# Substitutions in a minibinder against a Salibacter Zn-ribbon protein

The surface this binder covers combines a β-strand, the loop that follows it, one face of a helix and the tail of the chain. It belongs to a DUF2116 family Zn-ribbon domain-containing protein from Salibacter, and the sequence shown may be just one domain of that protein.

Target: MSERACLECGEKLRGRIDKRFCDADCRSSYHNRKHRDEDAYYRKINKKLKKNRCILNDLNDGGKTKISKLKLLQNGFNFNYFTHILRTKKGGIYFFCYDQGYIELDENMFLLVENKSED

Starting binder, 67 residues: SNLIIRFYILTMSARKGNEMIEMIYILFPEDLKLVPKHIRNFIKLVERELGKDAEESFTLTKPLKEQ

Structure prediction before any mutation:
């Protein structure tokens, strides 16, 4: 049977079953620290996404460019980081880092594309 | 302690006959303000590719939290 413990300090909680913190100080400290941690994680991921976007944009001459996987990797591109995918009616799958995208042509070649967002 | 990362999945799809277009975003809470823009852009894309009579679907969900 799990004991109920304060989410910040770990001390045993008494009283109402929905109580999560010893007092207002623990509640405030927990939420401030959690907010900082979530912000740091978001910034870490977004920094990688922005780097990927810059690499794609710099290599994409004119909005449609064929490039090798090796060239992308040599420029520091990280295939683990993208913002969204687009599956087209032809069955192709595009990956995007914001407005800069790529689709595999074959095992060693990619087509770089640009999504011109007109909002 | 566990770090729980809150994010959302925005799934947008459209179908006309046997043709389908799908776009999926992974959104942090800071990105939710962009959802209307993403929807508008998807509607424009669908109109260009499938025409005005395509059936569209939009879903915004939270994955289950993990400990």
């Amino acid at each position: 049977m799990s004991e109920r413990a304060c989410l910040e300090c770990g001390e045993k909680l008494r009283g109402r079953i929905d109580k999560r913190f010893c007092d207002a100080d623990c509640r405030s400290s927990y939420h401030n620290r959690k907010h900082r941690d979530e912000d740091a994680y978001y910034r870490k991921i977004n920094k990688k996404l922005k780097k990927n976007r810059c690499i794609l944009n710099d290599l994409n001459d004119g909005g449609k460019t064929k490039i090798s996987k090796l060239k992308l990797l040599q420029n520091g591109f990280n295939f683990n980081y993208f913002t969204h995918i687009l599956r087209t009616k032809k069955g192709g799958i595009y990956f995007f880092c914001y407005d800069q995208g790529y689709i595999e042509l074959d095992e060693n070649m990619f087509l770089l594309v640009e999504n011109k967002s007109e909002d | 302690s566990n770090l729980i990362i809150r994010f959302y999945i925005l799934t947008m799809s459209a179908r006309k006959g046997n043709e389908m277009i799908e776009m999926i975003y992974i959104l942090f809470p800071e990105d939710l303000k962009l959802v209307p823009k993403h929807i508008r852009n998807f509607i424009k894309l669908v109109e260009r590719e499938l025409g005005k009579d395509a059936e569209e679907s939009f879903t915004l969900t939270k994955p289950l939290k993990e400990q």

All structures and binding outcomes here are computed, and none comes from an experiment. Substitutions are always in the binder. Each mutant is made from the running best, initially the starting binder, and compared with it.

## Mutant 1

Q: In the binder's helix, D31 hydrogen-bonds to and rests against target Y42, while N41 grazes target S117 and E118. What does D31L/N41T do?

A: Predicted affinity falls sharply, and the starting binder stays. No reliable bound arrangement emerges. Leucine cannot replace aspartate's side-chain hydrogen bond, which may matter, but either substitution could be responsible.

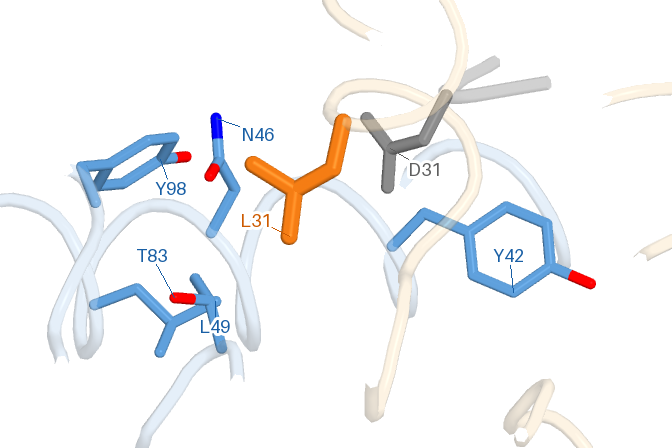
D31L near target Y42, N46 and T83, with the old side chain gray, the new one orange and target residues blue. Dashes in these pictures mark polar contacts in a single prediction; the text goes by what most predictions agree on, which may be fewer bonds.

## Mutant 2

Q: Binder S1 at the chain's start, S13 in the first strand and L50 in the helix have no stable contact with the target. How does S1G/S13R/L50F fare?

A: Predicted affinity rises, making this the running best. G1 and R13 stay out of contact, but F50 and binder I21 now lie against target K89. An aromatic ring suits the hydrocarbon stem of a lysine, a plausible source of the gain, though the substitutions are not separated here.

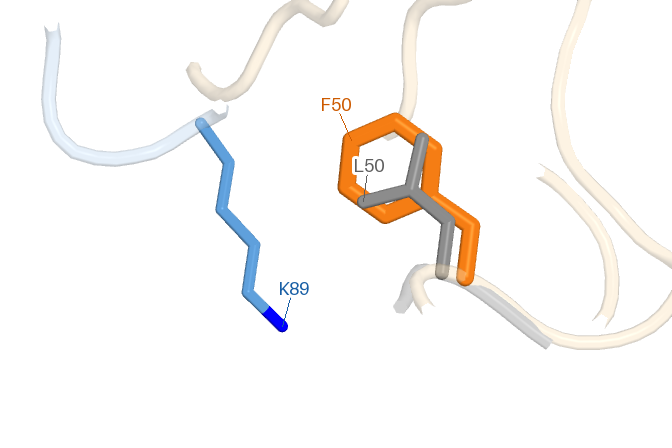
L50F beside target K89.

## Mutant 3

Q: Binder loop residue N18 has no lasting target contact, and F50 leans on target K89. What follows from N18G/F50L?

A: There is a steep fall in predicted affinity, and the model cannot place the binder with confidence. Losing the ring beside K89 may contribute, as may a floppier glycine loop.

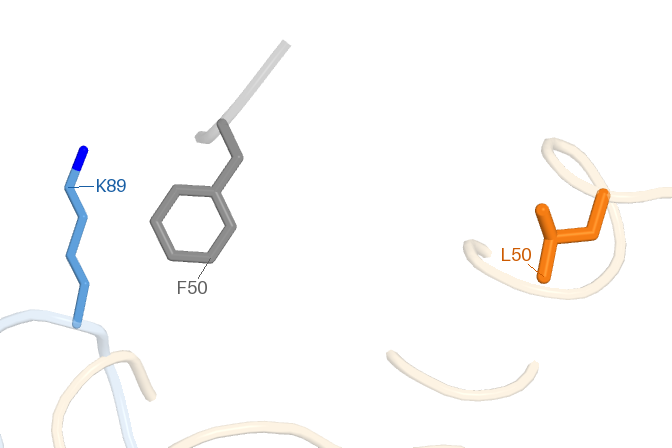
F50L with target K89.

## Mutant 4

Q: In the binder's second strand, E19 touches target K89 and Y25 sits against target H84. What is the effect of E19Y/Y25N?

A: Predicted affinity falls a long way, with no dependable pose. The pair removes a negative charge near a lysine and an aromatic ring beside a histidine, and either loss could be costly.

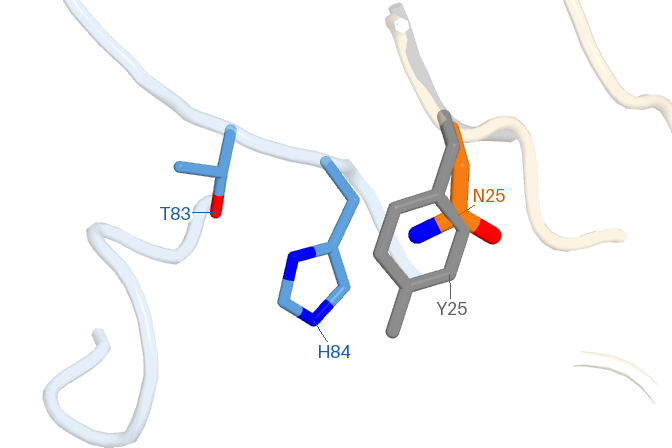
Y25N near target T83 and H84.

## Mutant 5

Q: Binder I26 makes a backbone hydrogen bond with target T83, D31 bonds to and touches target Y42, and N41 brushes target E118. How does I26K/D31P/N41Q compare?

A: It brings a large fall in predicted affinity and leaves the docking uncertain. Lysine puts a charge at a hydrophobic strand position, and proline gives up D31's hydrogen bond while constraining the backbone. Their effects cannot be separated from that of N41Q.

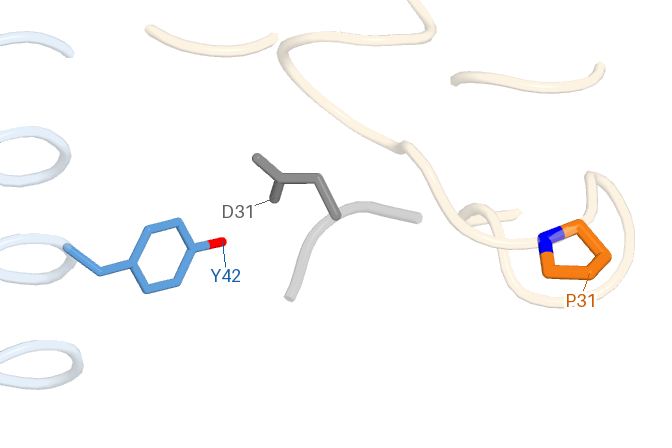
D31P beside target Y42.

## Mutant 6

Q: Binder N41 only skims target E118. What happens with N41L alone?

A: Predicted affinity falls heavily, and no trustworthy complex forms. So light a contact does not explain this, though the target's polar tail may favor asparagine's particular size and hydrogen-bonding ability. Replacing N41 could therefore also account for mutants 1 and 5.

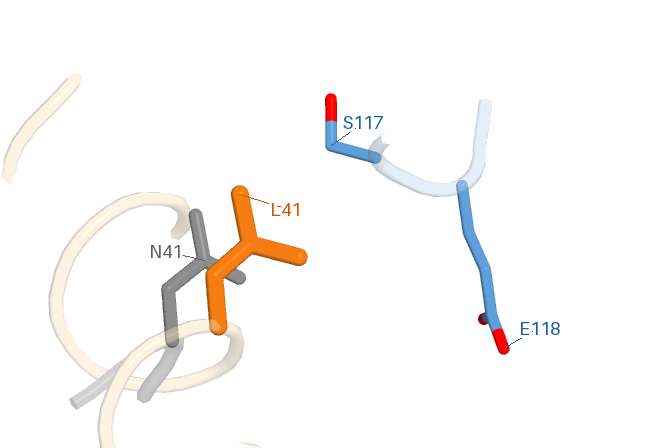
N41L near target S117 and E118.

## Mutant 7

Q: The ring of binder F50 lies against target K89. What does F50M do?

A: The model loses its confident placement as predicted affinity falls sharply. Methionine is hydrophobic but flexible and lacks a flat face. Together with mutant 3, this suggests that the running best depends on the ring's shape, whether for meeting K89 or for supporting the binder's fold.

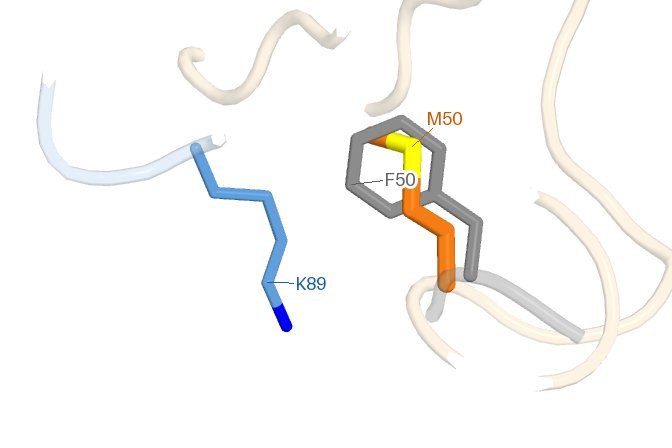
F50M beside target K89.

## Mutant 8

Q: E56, in the binder's third strand, makes no persistent target contact. How does E56Y fare?

A: Predicted affinity rises, and E56Y joins the running best. Y56 is also out of contact, so the interface offers no explanation. Tyrosine favors β-strands more than glutamate does and may steady the binder's sheet.

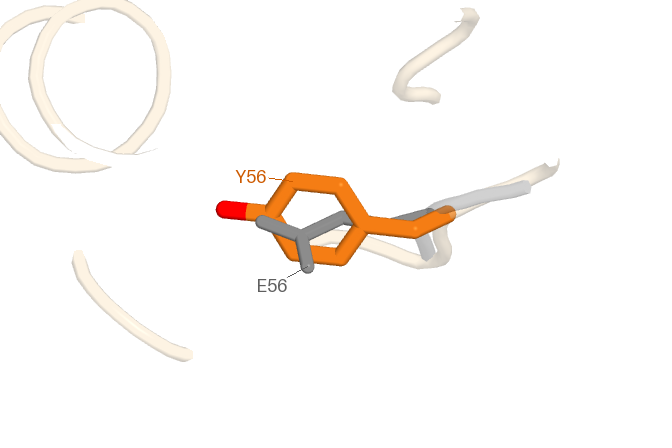
E56Y, with no target residue close enough to draw.

## Mutant 9

Q: M23, in the binder's second strand, nestles against target H84 and L86. What comes of M23Y?

A: Predicted affinity falls steeply, and the binder finds no convincing position. Methionine can bend to fit between neighboring side chains, whereas a rigid ring tipped with a hydroxyl probably fits this spot poorly.

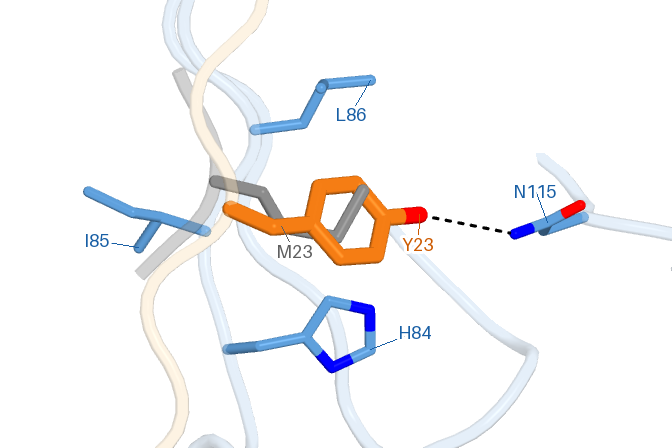
M23Y among target H84, I85, L86 and N115.

## Mutant 10

Q: Binder I26 pairs its backbone with target T83, loop residue F28 covers target Y41, Y42 and I45, and helix residue E49 forms a salt bridge with target K89. What does I26Y/F28L/E49K do?

A: Predicted affinity falls, so the running best is unchanged. Y26 keeps the backbone bond and reaches target F82, but the smaller L28 no longer touches Y41, and K49 loses the salt bridge. Binder R6 also loses its bridge to target E38. These losses seem to outweigh the gains, which include new backbone bonds to K89.

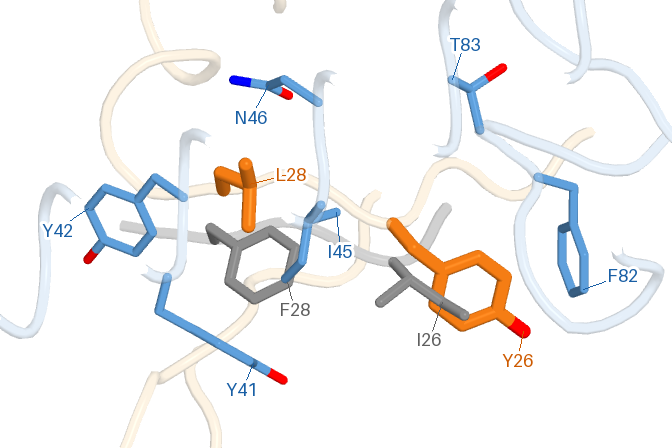
F28L and I26Y with target Y41, Y42, I45, F82 and T83.

## Mutant 11

Q: Along the binder's helix, E30 touches target Y42 near the like-charged target D39, K37 rests on target D119, and E49 pairs with target K89. What is the result of E30L/K37R/E49Y?

A: The fall in predicted affinity is large. L30 still touches Y42 without the repulsion, and R37 gains a salt bridge to D119, but Y49 leaves K89 and binder D31 stops resting on Y42. As in mutant 10, losing E49's charge is a possible cause, though it is never tested alone.

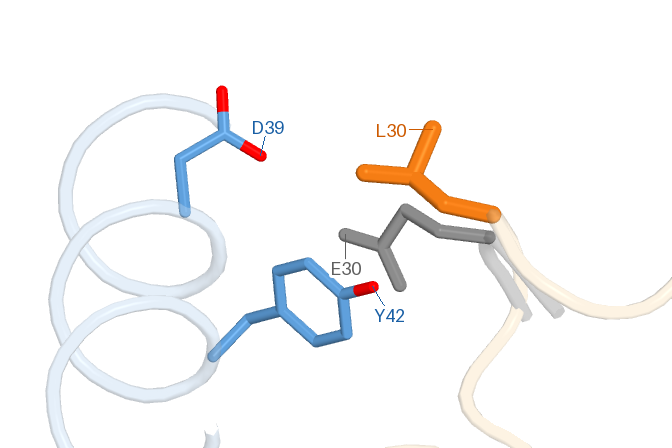
E30L near target D39 and Y42.

## Mutant 12

Q: K16, in the binder's first strand, has no regular contact with the target. How does K16F compare?

A: Predicted affinity falls markedly, although F16 stays clear of the target too. Binder I5 and R6 gain contacts with target Y42, while binder F28 leaves target Y41 and binder I21 leaves target K89. The effect is presumably indirect, and these shifts do not clearly explain it.

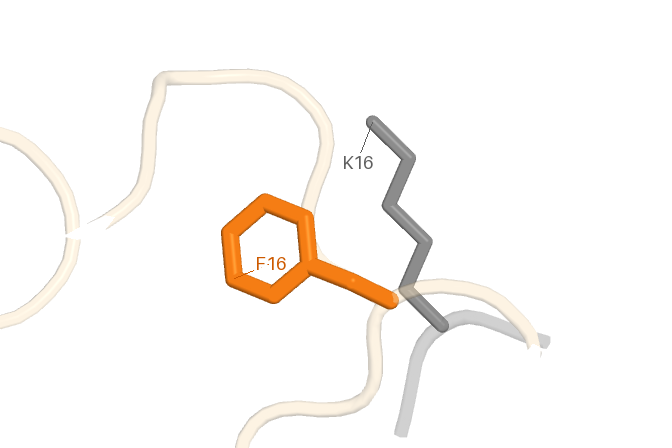
K16F, with no target residue near enough to show.

## Mutant 13

Q: Binder I21 touches target K89, I24 packs against and backbone-bonds to target I85, and E30 meets target Y42 near target D39. What does I21T/I24V/E30F do?

A: It produces a fall in predicted affinity. V24 keeps both interactions with I85, but T21 merely grazes target L86, R87 and T88, and F30 is out of contact. The bridge from binder E49 to K89 also disappears. Thinner coverage of K89 and Y42 is a reasonable suspect.

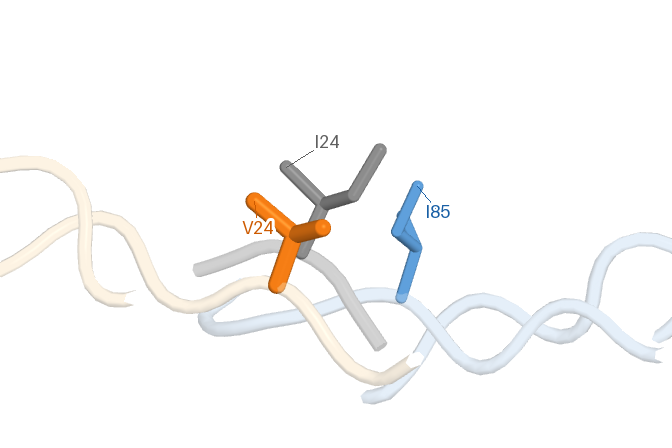
I24V beside target I85.

## Mutant 14

Q: Binder R6, in the first strand, forms a salt bridge with target E38. M20 touches target R87, and I24 pairs with and packs against target I85. What follows from R6K/M20F/I24W?

A: Predicted affinity falls sharply. F20 spreads over target R87, T88 and K89, and W24 adds R87 to its I85 contacts. K6, however, loses the bridge and only brushes target Y42. Arginine's reach may matter, or the large rings may unsettle the paired strands.

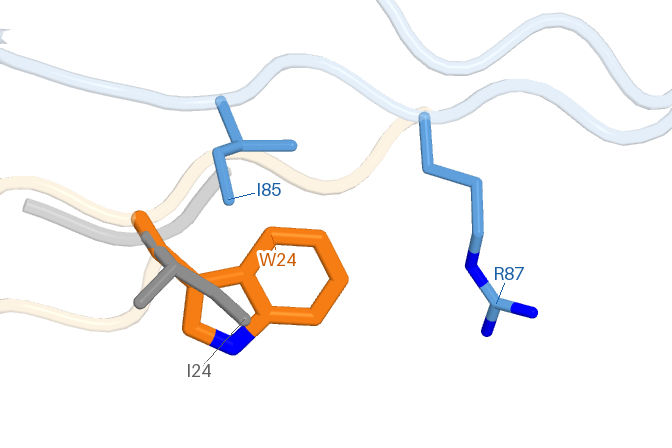
I24W with target I85 and R87.

## Mutant 15

Q: Binder S57 and P63, both in the third strand, make no steady target contacts. How does S57T/P63K fare?

A: Predicted affinity rises greatly, and this becomes the running best. Neither new residue contacts the target. Threonine suits strands, and replacing proline restores a backbone NH, so a better-formed sheet is a plausible reason. Binder L3 gains contact with target E38, and binder I5 and R6 with target Y42. Mutant 12 shows similar shifts with the opposite outcome, so they cannot be the whole explanation.

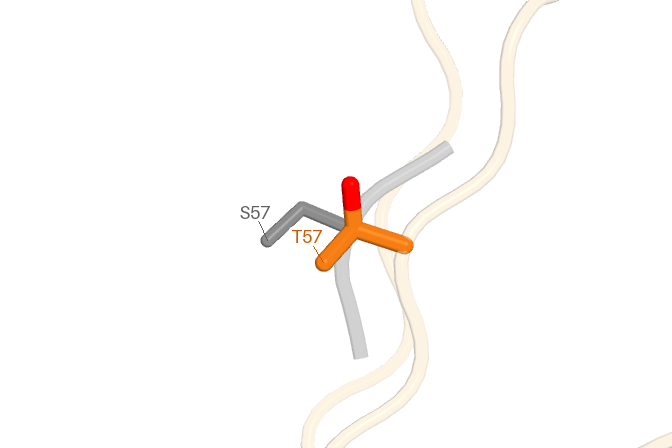
S57T, with no target residue close enough to draw.

## Mutant 16

Q: Binder N18 now has a backbone hydrogen bond to target K89, and K37 still rests on target D119. What does N18G/K37R do?

A: Predicted affinity holds about level, and the running best stays. Both positions lose their target contacts, and the bridges from binder E19 to target K90 and binder E22 to target R87 disappear. New contacts with K89 from binder E19, I21 and E49 may compensate.

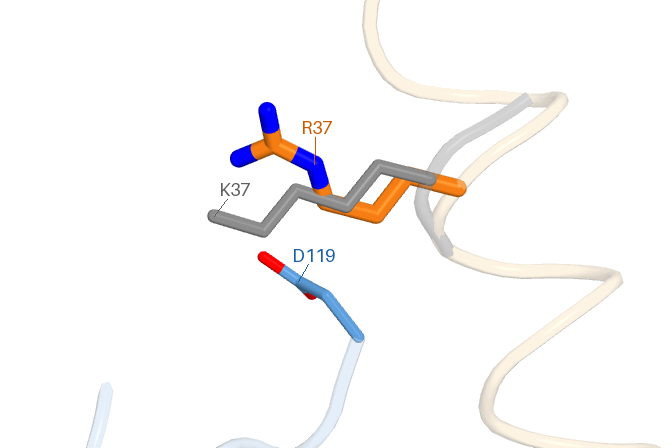
K37R near target D119.

## Mutant 17

Q: Binder E22 meets target R87 through a backbone bond, packing and a salt bridge. K37 touches target D119, and R40 grazes it. What comes of E22Q/K37F/R40N?

A: There is little change in predicted affinity, and the mutant is not carried forward. Q22 keeps only the backbone bond, while F37 and N40 are out of contact. Strand pairing at position 22 appears to matter more than charge, although binder M20's new contact with R87 may offset a loss.

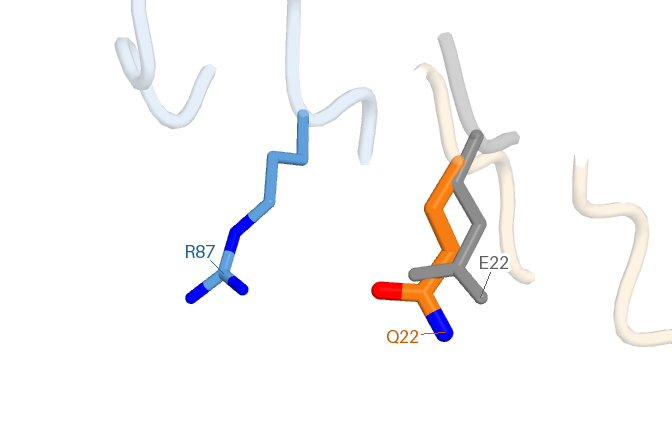
E22Q beside target R87.

## Mutant 18

Q: Binder N18 and M20 both make backbone hydrogen bonds to target K89, M20 also packs against it, and Y25 lies on target H84. How does N18W/M20D/Y25L compare?

A: Predicted affinity falls far, leaving no credible pose. Aspartate is short and poorly suited to strands, and tryptophan may crowd the loop. As in mutant 4, Y25's ring is also gone, but no single cause is established.

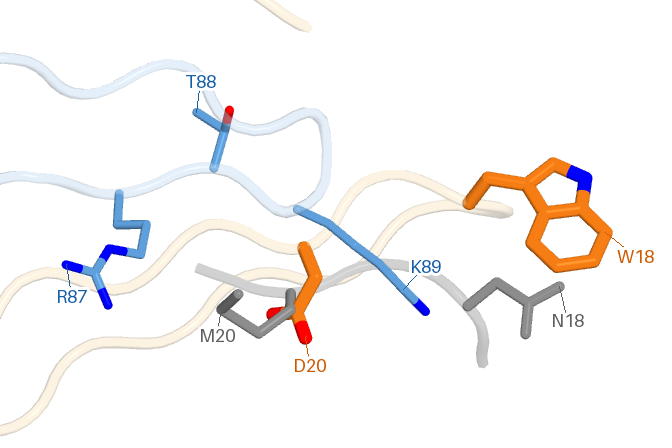
M20D and N18W with target R87, T88 and K89.

## Mutant 19

Q: Binder M23 sits against target H84 and L86, and K37 against target D119. What is the effect of M23F/K37L?

A: Predicted affinity falls. F23 still touches H84 and L86, L37 leaves D119, and binder E19 loses its bridge to target K90. Since position 37 changes without evident cost in mutants 16 and 17, the ring at 23 is the likelier cause, consistent with M23Y.

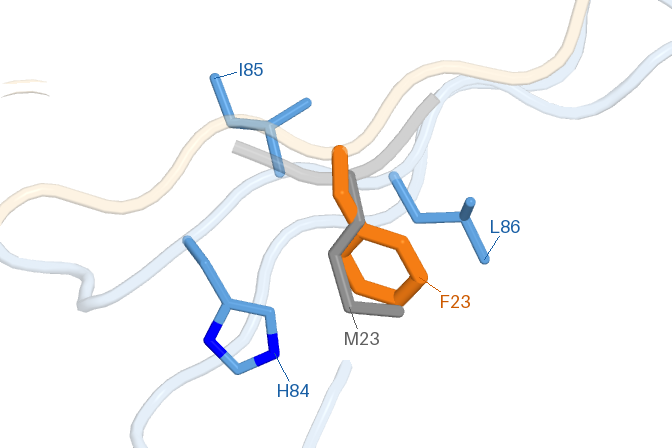
M23F with target H84, I85 and L86.

## What this target wants from a binder

The best design overall is mutant 15, which carries S1G/S13R/L50F/E56Y/S57T/P63K and has much higher predicted affinity than the start.

Final binder: GNLIIRFYILTMRARKGNEMIEMIYILFPEDLKLVPKHIRNFIKLVEREFGKDAEYTFTLTKKLKEQ

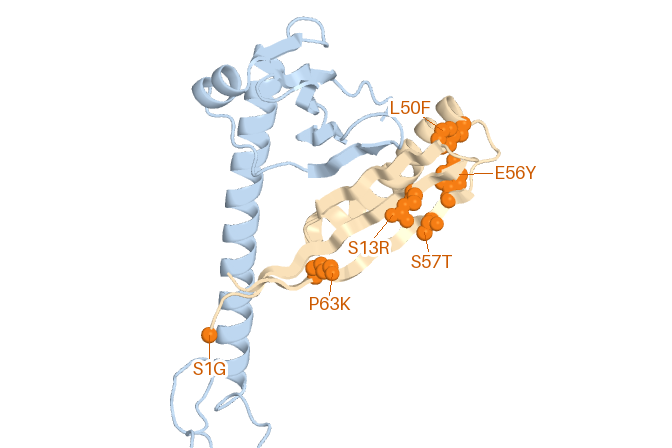
The final complex, with the target pale blue, the binder pale orange and side chains that differ from the start as orange spheres.

The predictions favor an interface built on paired strands, with the backbones of binder M20, E22, I24 and I26 bonding to target K89, R87, I85 and T83. Along this strand they favor flexible, hydrophobic M23 against target H84 and L86, and probably aromatic Y25 against H84 and a branched aliphatic residue at 24 against I85.

On the target's helix, the modelled design covers Y41, Y42 and I45 with hydrophobic binder I5 and F28, while binder R6 pairs with target E38. At the target's tail, the predictions favor keeping binder N41, which hydrogen-bonds to S117 in the final model. Nearby, binder K44 bridges to target D119, and binder position 37 appears tolerant.

The predictions also favor F50, although its K89 contact does not persist in the final model, and strand-friendly residues in the binder's third strand, away from the target. They disfavor rings at binder positions 16 and 23, leucine at 41 and methionine at 50. Less certainly, they argue against giving up R6, Y25 or E49 in exchange for extra contacts elsewhere.